Shaping a nanobody against ribosomal protein uS9

The starting design is a nanobody modelled against a mostly helical face of small ribosomal subunit protein uS9 from Methanosarcina acetivorans.

Target sequence: MVKVVNSSGKHKTATARATVMKGTGKVRINKIPLELYTPELAMMKISEPLLIAGNDVVSGLDINVDVRGGGIIGQANAVRTAVARGIVEWTNDTAIRDNFAAYDRNLLVSDSRQKESKNFGGPGARAKYQKSYR

Starting nanobody: EVQLVESGGGLVQPGGSLTLSCAASGFTLGKYVDAWYRQAPGKKRELVAAIFSDGKTLYMDSVKGRFTISRDNAKNSVYLQMNSLRAEDTAVYYCARWIIGDVIPTSWGQGTLVTVSS

Here is the predicted structure of the unmutated complex.
Amino acid sequence: MVKVVNSSGKHKTATARATVMKGTGKVRINKIPLELYTPELAMMKISEPLLIAGNDVVSGLDINVDVRGGGIIGQANAVRTAVARGIVEWTNDTAIRDNFAAYDRNLLVSDSRQKESKNFGGPGARAKYQKSYR
Amino acid sequence: EVQLVESGGGLVQPGGSLTLSCAASGFTLGKYVDAWYRQAPGKKRELVAAIFSDGKTLYMDSVKGRFTISRDNAKNSVYLQMNSLRAEDTAVYYCARWIIGDVIPTSWGQGTLVTVSS
């Protein structure tokens, strides 16, 4: 049985799509392992949801993110949101969601209000769209 | 393999201070993060603060401005200075070392209890 969660994040013009699967704790952004991701500020931002979610959760996951657009820090913010949303959806754990929100209320929210002029379908896309990170 | 031992917990009044210590034995190649987590009764373990191997720090909002994480590389030790303690800080505090790229802590300590009560 293969469970796969797809999530997204957006920050200004940067768009990230995360794929979360059962795994061994490996995280890659555009095929670059997180430990090699540069600059270090970007790597640290992306590490935030992993540290907050904790070992009990992250050690069982592999997370692959494809990110495009924007600058390198904008990309890091987009990736950070995609990862956080992916973890929340994978775990369906309100405590993790609450910890993310307590850390940074924008962590779970894409900065996408500008891109579509608030043109969201209902929150909680079920088949093919989540509330794009509502 | 790295072993971590926490110390410094205890009973303290609200507004008081404590310093937690985490002594690591062994060494770690590569980039890593040392972190303090805590677990209050009936709650899941949550991050408190982290310090990357390059010295950069991260704090959860609930402790920012009150707690300070630091590391002494010569002693291979990590510290958590906790000031202005509140009842909601009562928990067992654990340290962990995360090797970047592996995202699994190399080890956890056994924890040290901090109780904040009148």
């Amino acid at each position: 049985m293969v469970k796969v969660v797809n999530s997204s994040g957006k920050h200004k013009t940067a768009t990230a799509r995360a794929t979360v699967m059962k795994g061994t704790g490996k995280v890659r952004i555009n095929k670059i392992p997180l430990e090699l991701y540069t600059p270090e500020l970007a790597m640290m931002k992306i590490s935030e949801p992993l540290l907050i979610a904790g070992n009990d959760v992250v050690s069982g996951l592999d997370i692959n993110v494809d990110v495009r657009g924007g600058g390198i820090i904008g990309q890091a913010n987009a990736v950070r949101t995609a990862v956080a949303r992916g973890i929340v959806e994978w775990t369906n754990d309100t405590a993790i969601r609450d910890n993310f929100a307590a850390y940074d209320r924008n962590l779970l929210v894409s900065d996408s209000r500008q891109k579509e002029s608030k043109n969201f379908g209902g929150p909680g896309a079920r088949a093919k769209y989540q509330k794009s990170y509502r | 393999e790295v072993q971590l031992v926490e110390s410094g917990g205890g009973l303290v009044q609200p507004g008081g201070s404590l310093t937690l210590s985490c002594a690591a034995s062994g060494f770690t190649l590569g980039k890593y993060v040392d972190a303090w987590y805590r677990q209050a009764p009936g709650k899941k373990r949550e991050l408190v603060a982290a310090i990357f191997s390059d010295g950069k720090t991260l704090y959860m909002d609930s402790v920012k401005g009150r707690f300070t994480i630091s590391r002494d590389n010569a002693k291979n030790s990590v510290y958590l200075q906790m000031n202005s303690l509140r009842a909601e800080d009562t928990a067992v505090y654990y340290c962990a070392r995360w090797i970047i790229g592996d995202v699994i802590p190399t080890s956890w300590g056994q924890g040290t209890l901090v109780t904040v009560s009148s």

All structures and changes in binding described here come from computer prediction, with nothing measured at the bench. Residues are numbered sequentially along each chain, not by an antibody scheme.

Target L51 lies at the centre of the site, surrounded by the binder's V33, L47, F52 and W98, with its backbone hydrogen bonded to binder Y37. CDR2 covers target M43, M44 and Y103, and places binder D54 near target E40. CDR3 runs from target L34 and E35 across to N55. Each variant is made from the best design so far, called the parent, and compared with it.

1. The first variant combines L58→I and D102→N. Binder L58 rests against target E48 and Y103, while D102 only grazes target T24 and G25. The pair is predicted to strengthen binding, and both mutations pass into the new parent. I58 keeps target Y103 but leaves E48, N102 remains peripheral, and binder V103 gains a contact with target N55. The branched isoleucine may fit better, or the loss of a charge may help CDR3 settle, but the two effects cannot be separated.

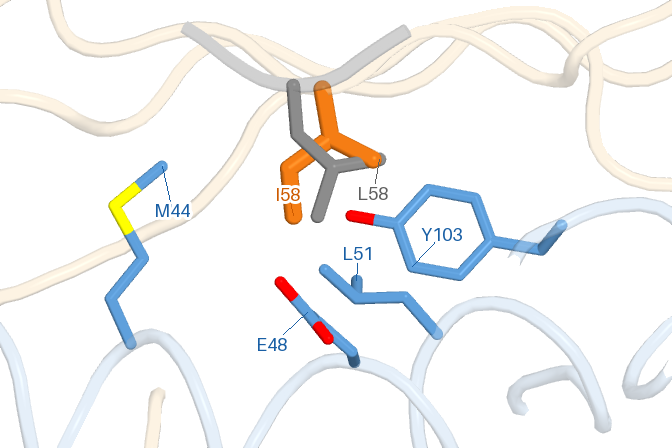
L58→I, with the old side chain in gray, the new one in orange, and target M44, E48, L51 and Y103 in blue. Each close-up shows one of several predicted models, with close polar atoms joined by dashes; the text goes by what most predictions agree on, which may be fewer bonds.

2. A50→F and T57→Y put two aromatic rings into CDR2. A50 lightly touches target L51, and T57 has no lasting contact. By the model, this variant is far less likely to bind. No reliable pose emerges, so there are no new contacts to inspect. One possibility is that the space beside target L51 cannot hold a phenyl ring.

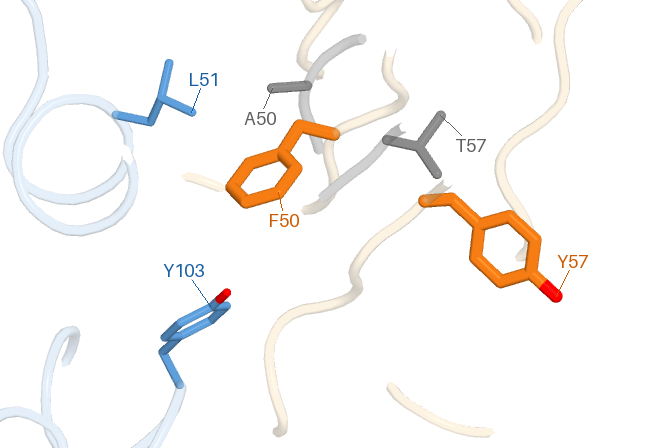
A50→F and T57→Y, shown with target L51 and Y103.

3. D54→Y replaces an acid that sits near the like charge of target E40. It comes with G101→P, at a glycine that skims target G25 to V27, L34 and E35. Predicted binding is about unchanged, and the parent stays. The nanobody shifts: Y54 meets target L41 and M44 and hydrogen bonds to E48, while P101 meets target M43. Binder V33 and Y37 lose target L51, and binder K44 loses its salt bridge to target D93, so gains and losses plausibly cancel.

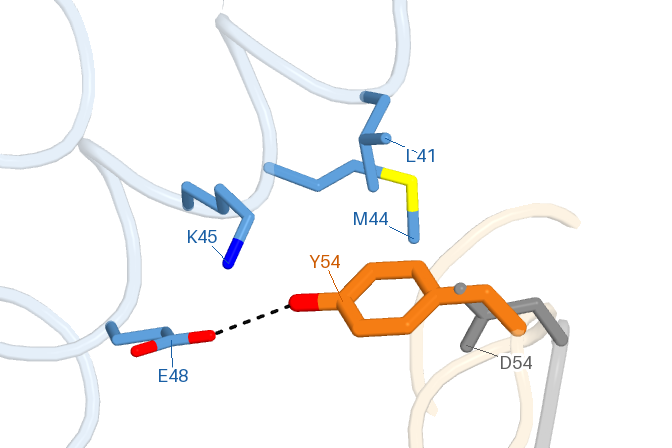
D54→Y near target L41, M44, K45 and E48, with the parent overlaid on the new pose.

4. I58→L restores leucine beside target Y103, and V103→L enlarges a binder valine that touches target N55, V58 and S59 and makes a backbone hydrogen bond to target G25. The combination is predicted to weaken binding. L58 regains target E48, while L103 trades the valine's partners for target L50. The longer side chain may pull CDR3 out of position, though the reversal at 58 could also contribute.

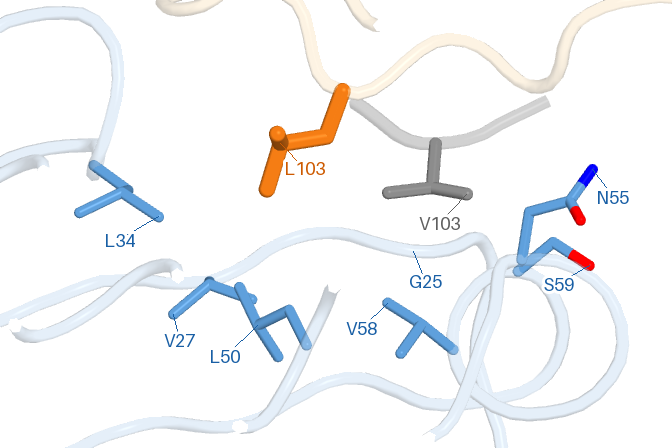
V103→L among target G25, L50, N55, V58 and S59.

5. F52→S removes a ring lying across target M44, S47 and L51, and K56→R alters a second contact with target M44. The model finds this variant less likely to bind. S52 still touches target M44 and hydrogen bonds to E40, and R56 reaches target L41 as well as M44. An exposed hydrogen bond probably repays little of the lost hydrophobic cover.

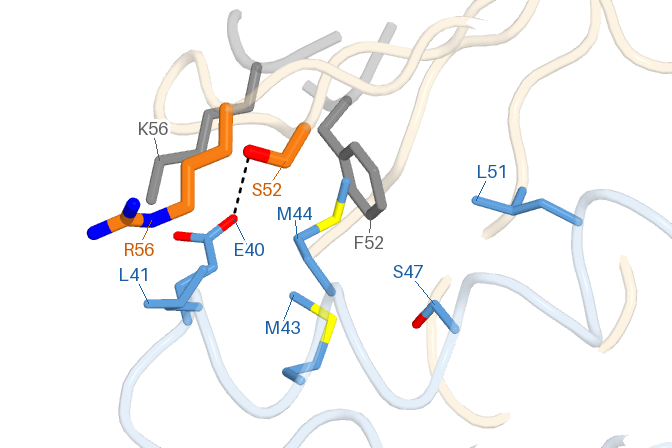
F52→S and K56→R beside target E40, L41, M44, S47 and L51.

6. F52→L tests an aliphatic side chain on the same patch, while Y59→F takes the hydroxyl from a residue in marginal contact with target Y103. Together they are predicted to weaken binding greatly. L52 holds only target M44, F59 stays marginal, and binder V103 loses target N55 and S59. Hydrophobicity alone may not replace the reach of a flat ring, although the effect of Y59→F is not isolated.

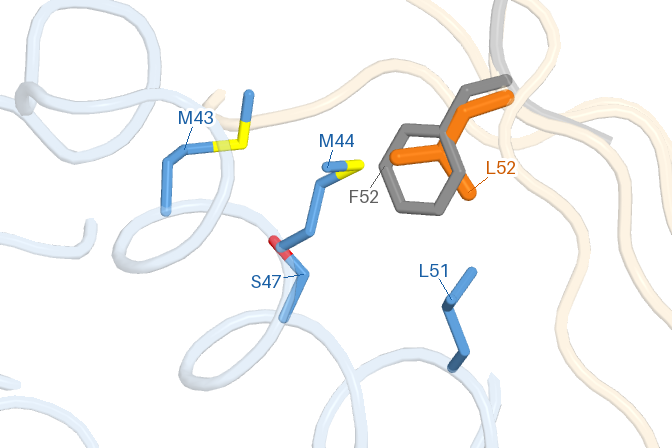
F52→L with target M43, M44, S47 and L51.

7. I58→V shortens the side chain against target Y103. Its partner, W98→D, replaces an indole that spans target L50, L51, G54, N55 and V58 and hydrogen bonds to N55. Binding becomes much less likely, by the model. The new valine keeps target Y103, but D98 has no stable partner, and binder V103 comes away from target N55, V58 and S59. A charge beside this largely nonpolar patch may disturb the whole loop.

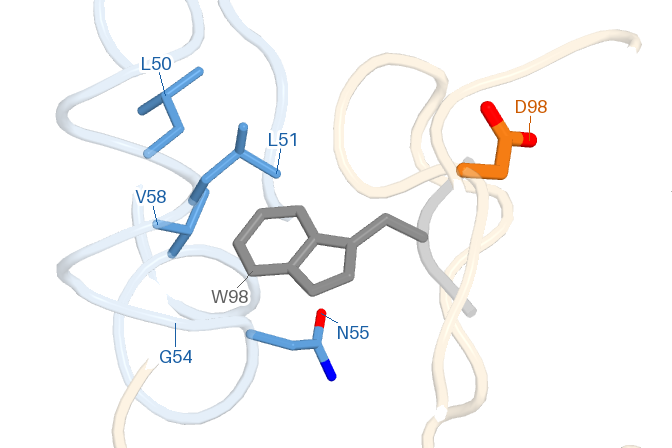
W98→D facing target L50, L51, G54, N55 and V58.

8. Y59→P and N102→G change two residues at the rim, the first brushing target Y103 and the second target T24 to K26. This variant is predicted to weaken binding sharply. Both new residues remain peripheral, yet binder V103 loses target N55 and S59, and binder P105 also loses S59. The cause may lie in the backbone, since proline can disrupt a strand and glycine can loosen a loop.

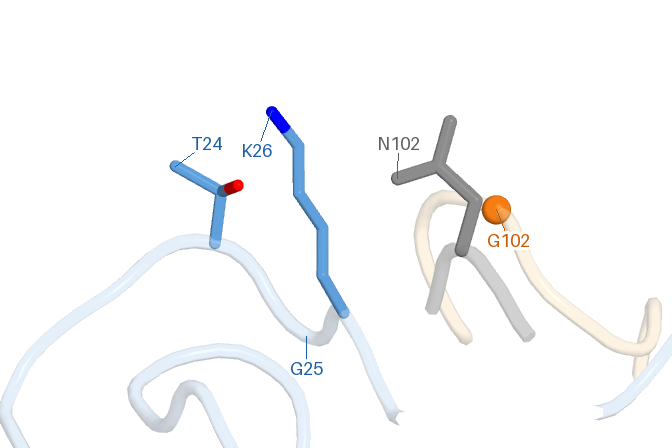
N102→G next to target T24, G25 and K26.

9. V33→L adds bulk against target L51, and G101→S gives a side chain to the glycine near target L34 and E35. The result is less likely to bind, by the model. L33 still meets target L51 and S101 makes only faint contacts, while binder V103 loses target N55. These small differences do not clearly explain the outcome.

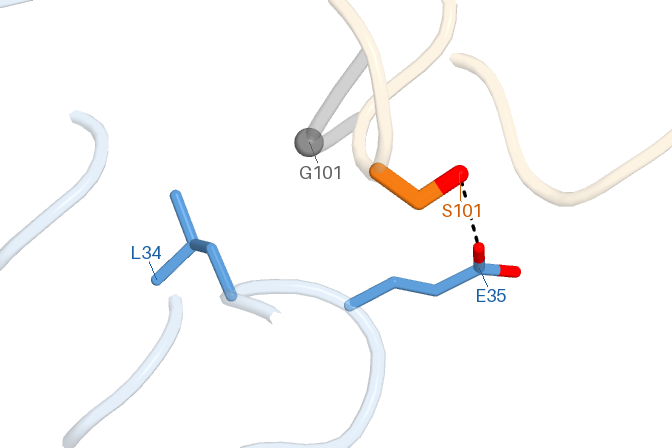
G101→S alongside target L34 and E35.

10. W98→S removes the indole from the patch around target L50 and L51, and G101→I enlarges the same lightly touching glycine. The mutations are predicted to weaken binding. S98 makes no lasting contact, although I101 reaches target L50 and binder N102 hydrogen bonds to target E35. Binder V103 and T106 both let go of target N55, suggesting a rearranged loop that only partly compensates.

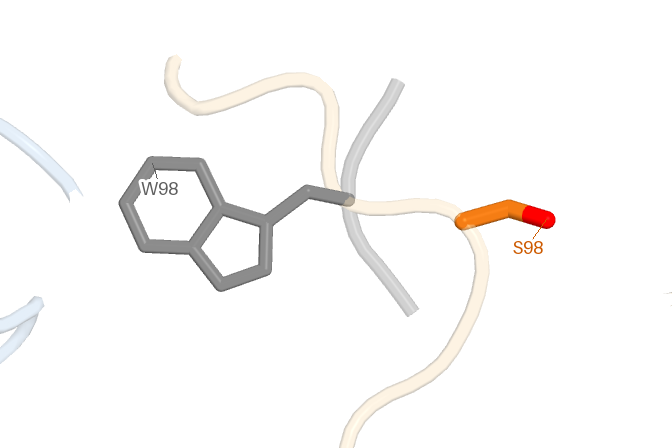
W98→S, with the parent overlaid on the new pose and no target residue near enough to draw.

11. F52→T and W98→L replace both aromatic residues that flank target L51. In the model, the nanobody is now far less likely to bind. It cannot be placed with confidence, perhaps because two broad packing surfaces are reduced at once.

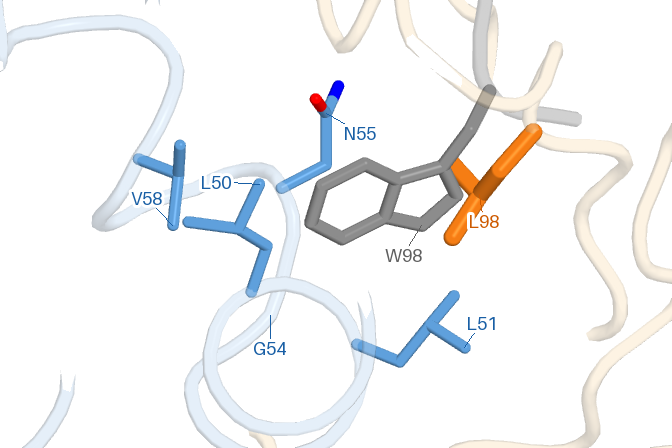
W98→L, shown with target L50, L51, G54, N55 and V58.

12. W98→T again removes the indole's contacts from target L50 to V58, this time with P105→L at a proline touching target S59. The variant is about as likely to bind as the parent, by the model, and is not kept. Neither new residue holds a contact, but no other contacts are lost. Tryptophan is therefore not indispensable. The contacts do not explain this tolerance, though the rest of CDR3 staying in place may matter.

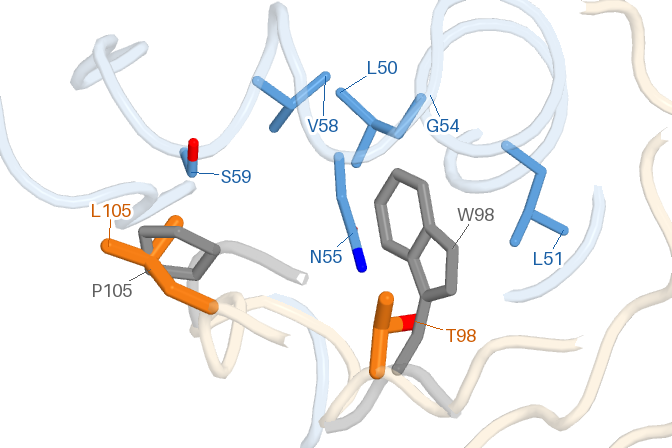
W98→T and P105→L with target L50, L51, N55, V58 and S59.

13. I58→Y and Y59→N alter neighbours that meet target Y103, the first closely and the second only slightly. They are predicted to weaken binding severely, and no dependable pose results. Tyrosine may be too large at 58, or the ring at 59 may be needed to support the strand.

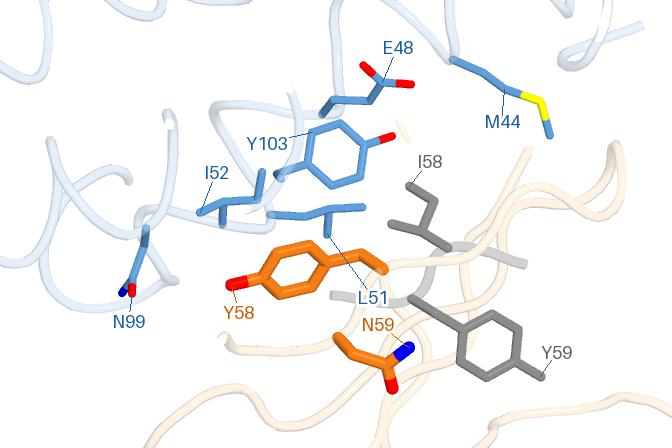
I58→Y and Y59→N near target M44, E48, I52, N99 and Y103.

14. V33→G strips away a side chain resting on target L51, while N102→F puts a ring where asparagine skirts target T24 to K26. The model makes this variant much less likely to bind. G33 loses contact and F102 merely grazes target E35. Binder F52 also loses target S47, and W98 loses target G54 and N55, as might happen if a central cavity unsettled the surrounding packing.

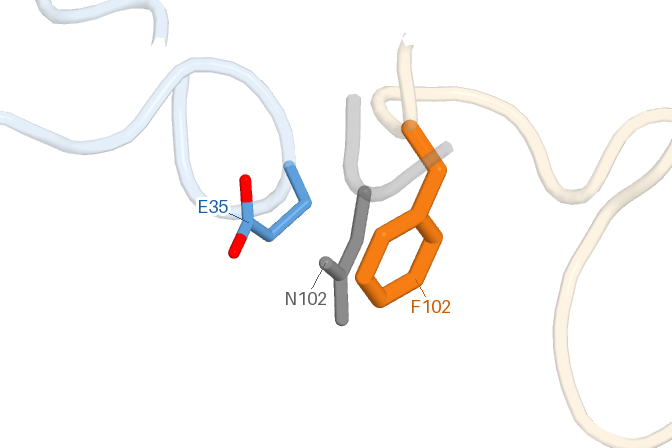
N102→F and target E35, with the parent overlaid on the new pose.

15. D54→F replaces the acid near target E40, and I104→G removes a side chain that hardly meets target N55 and S59. This pair is predicted to strengthen binding, and both mutations are kept. F54 lies against target E40 and M43, G104 stays peripheral, and binder P105 loses target S59. Exchanging charge repulsion for packing is a plausible reason. However, variant 3 also removes the acid, with different company and no net gain, and G104 may contribute here.

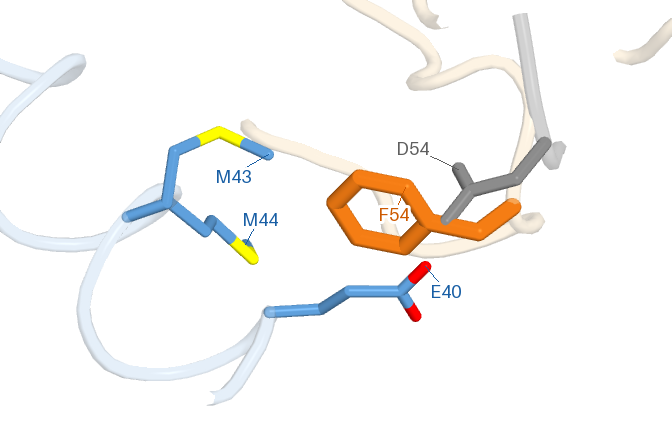
D54→F beside target E40, M43 and M44.

The best design is variant 15, which carries D54→F, L58→I, D102→N and I104→G. Its interface is modelled with confidence, and it is predicted to be far more likely to bind than the starting nanobody.

Final sequence: EVQLVESGGGLVQPGGSLTLSCAASGFTLGKYVDAWYRQAPGKKRELVAAIFSFGKTIYMDSVKGRFTISRDNAKNSVYLQMNSLRAEDTAVYYCARWIIGNVGPTSWGQGTLVTVSS

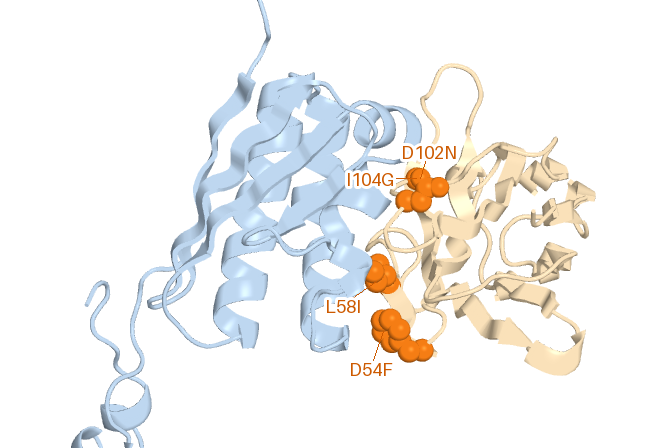
The final complex, with the target pale blue, the binder pale orange, and side chains that differ from the start as orange spheres.

The predictions favor a hydrophobic enclosure around target L51, built from binder V33, L47, F52 and W98, with Y37 supplying a hydrogen bond to the target backbone. An aromatic ring at binder position 52 has consistent support, since every variant lacking it fares worse, though each carries a second mutation. Tryptophan at 98 gives the broadest contact, but threonine is tolerated alongside P105→L. In CDR2, the favored design has a nonpolar ring at 54 against target E40 and M43, with isoleucine at 58 and the nearby framework M60 against target Y103. In CDR3, it keeps a compact valine at 103, whose contacts are disturbed in many of the poorer variants.

The same predictions argue against the combinations that add aromatic bulk at binder positions 50, 57 or 58, resize V33, put an acid at 98, or replace Y59. Because the mutations come in pairs, these are tendencies and not rules for single residues. Overall, the model prefers a binder that keeps the central patch covered, holds CDR3 in place, and offers nonpolar surface beside target E40.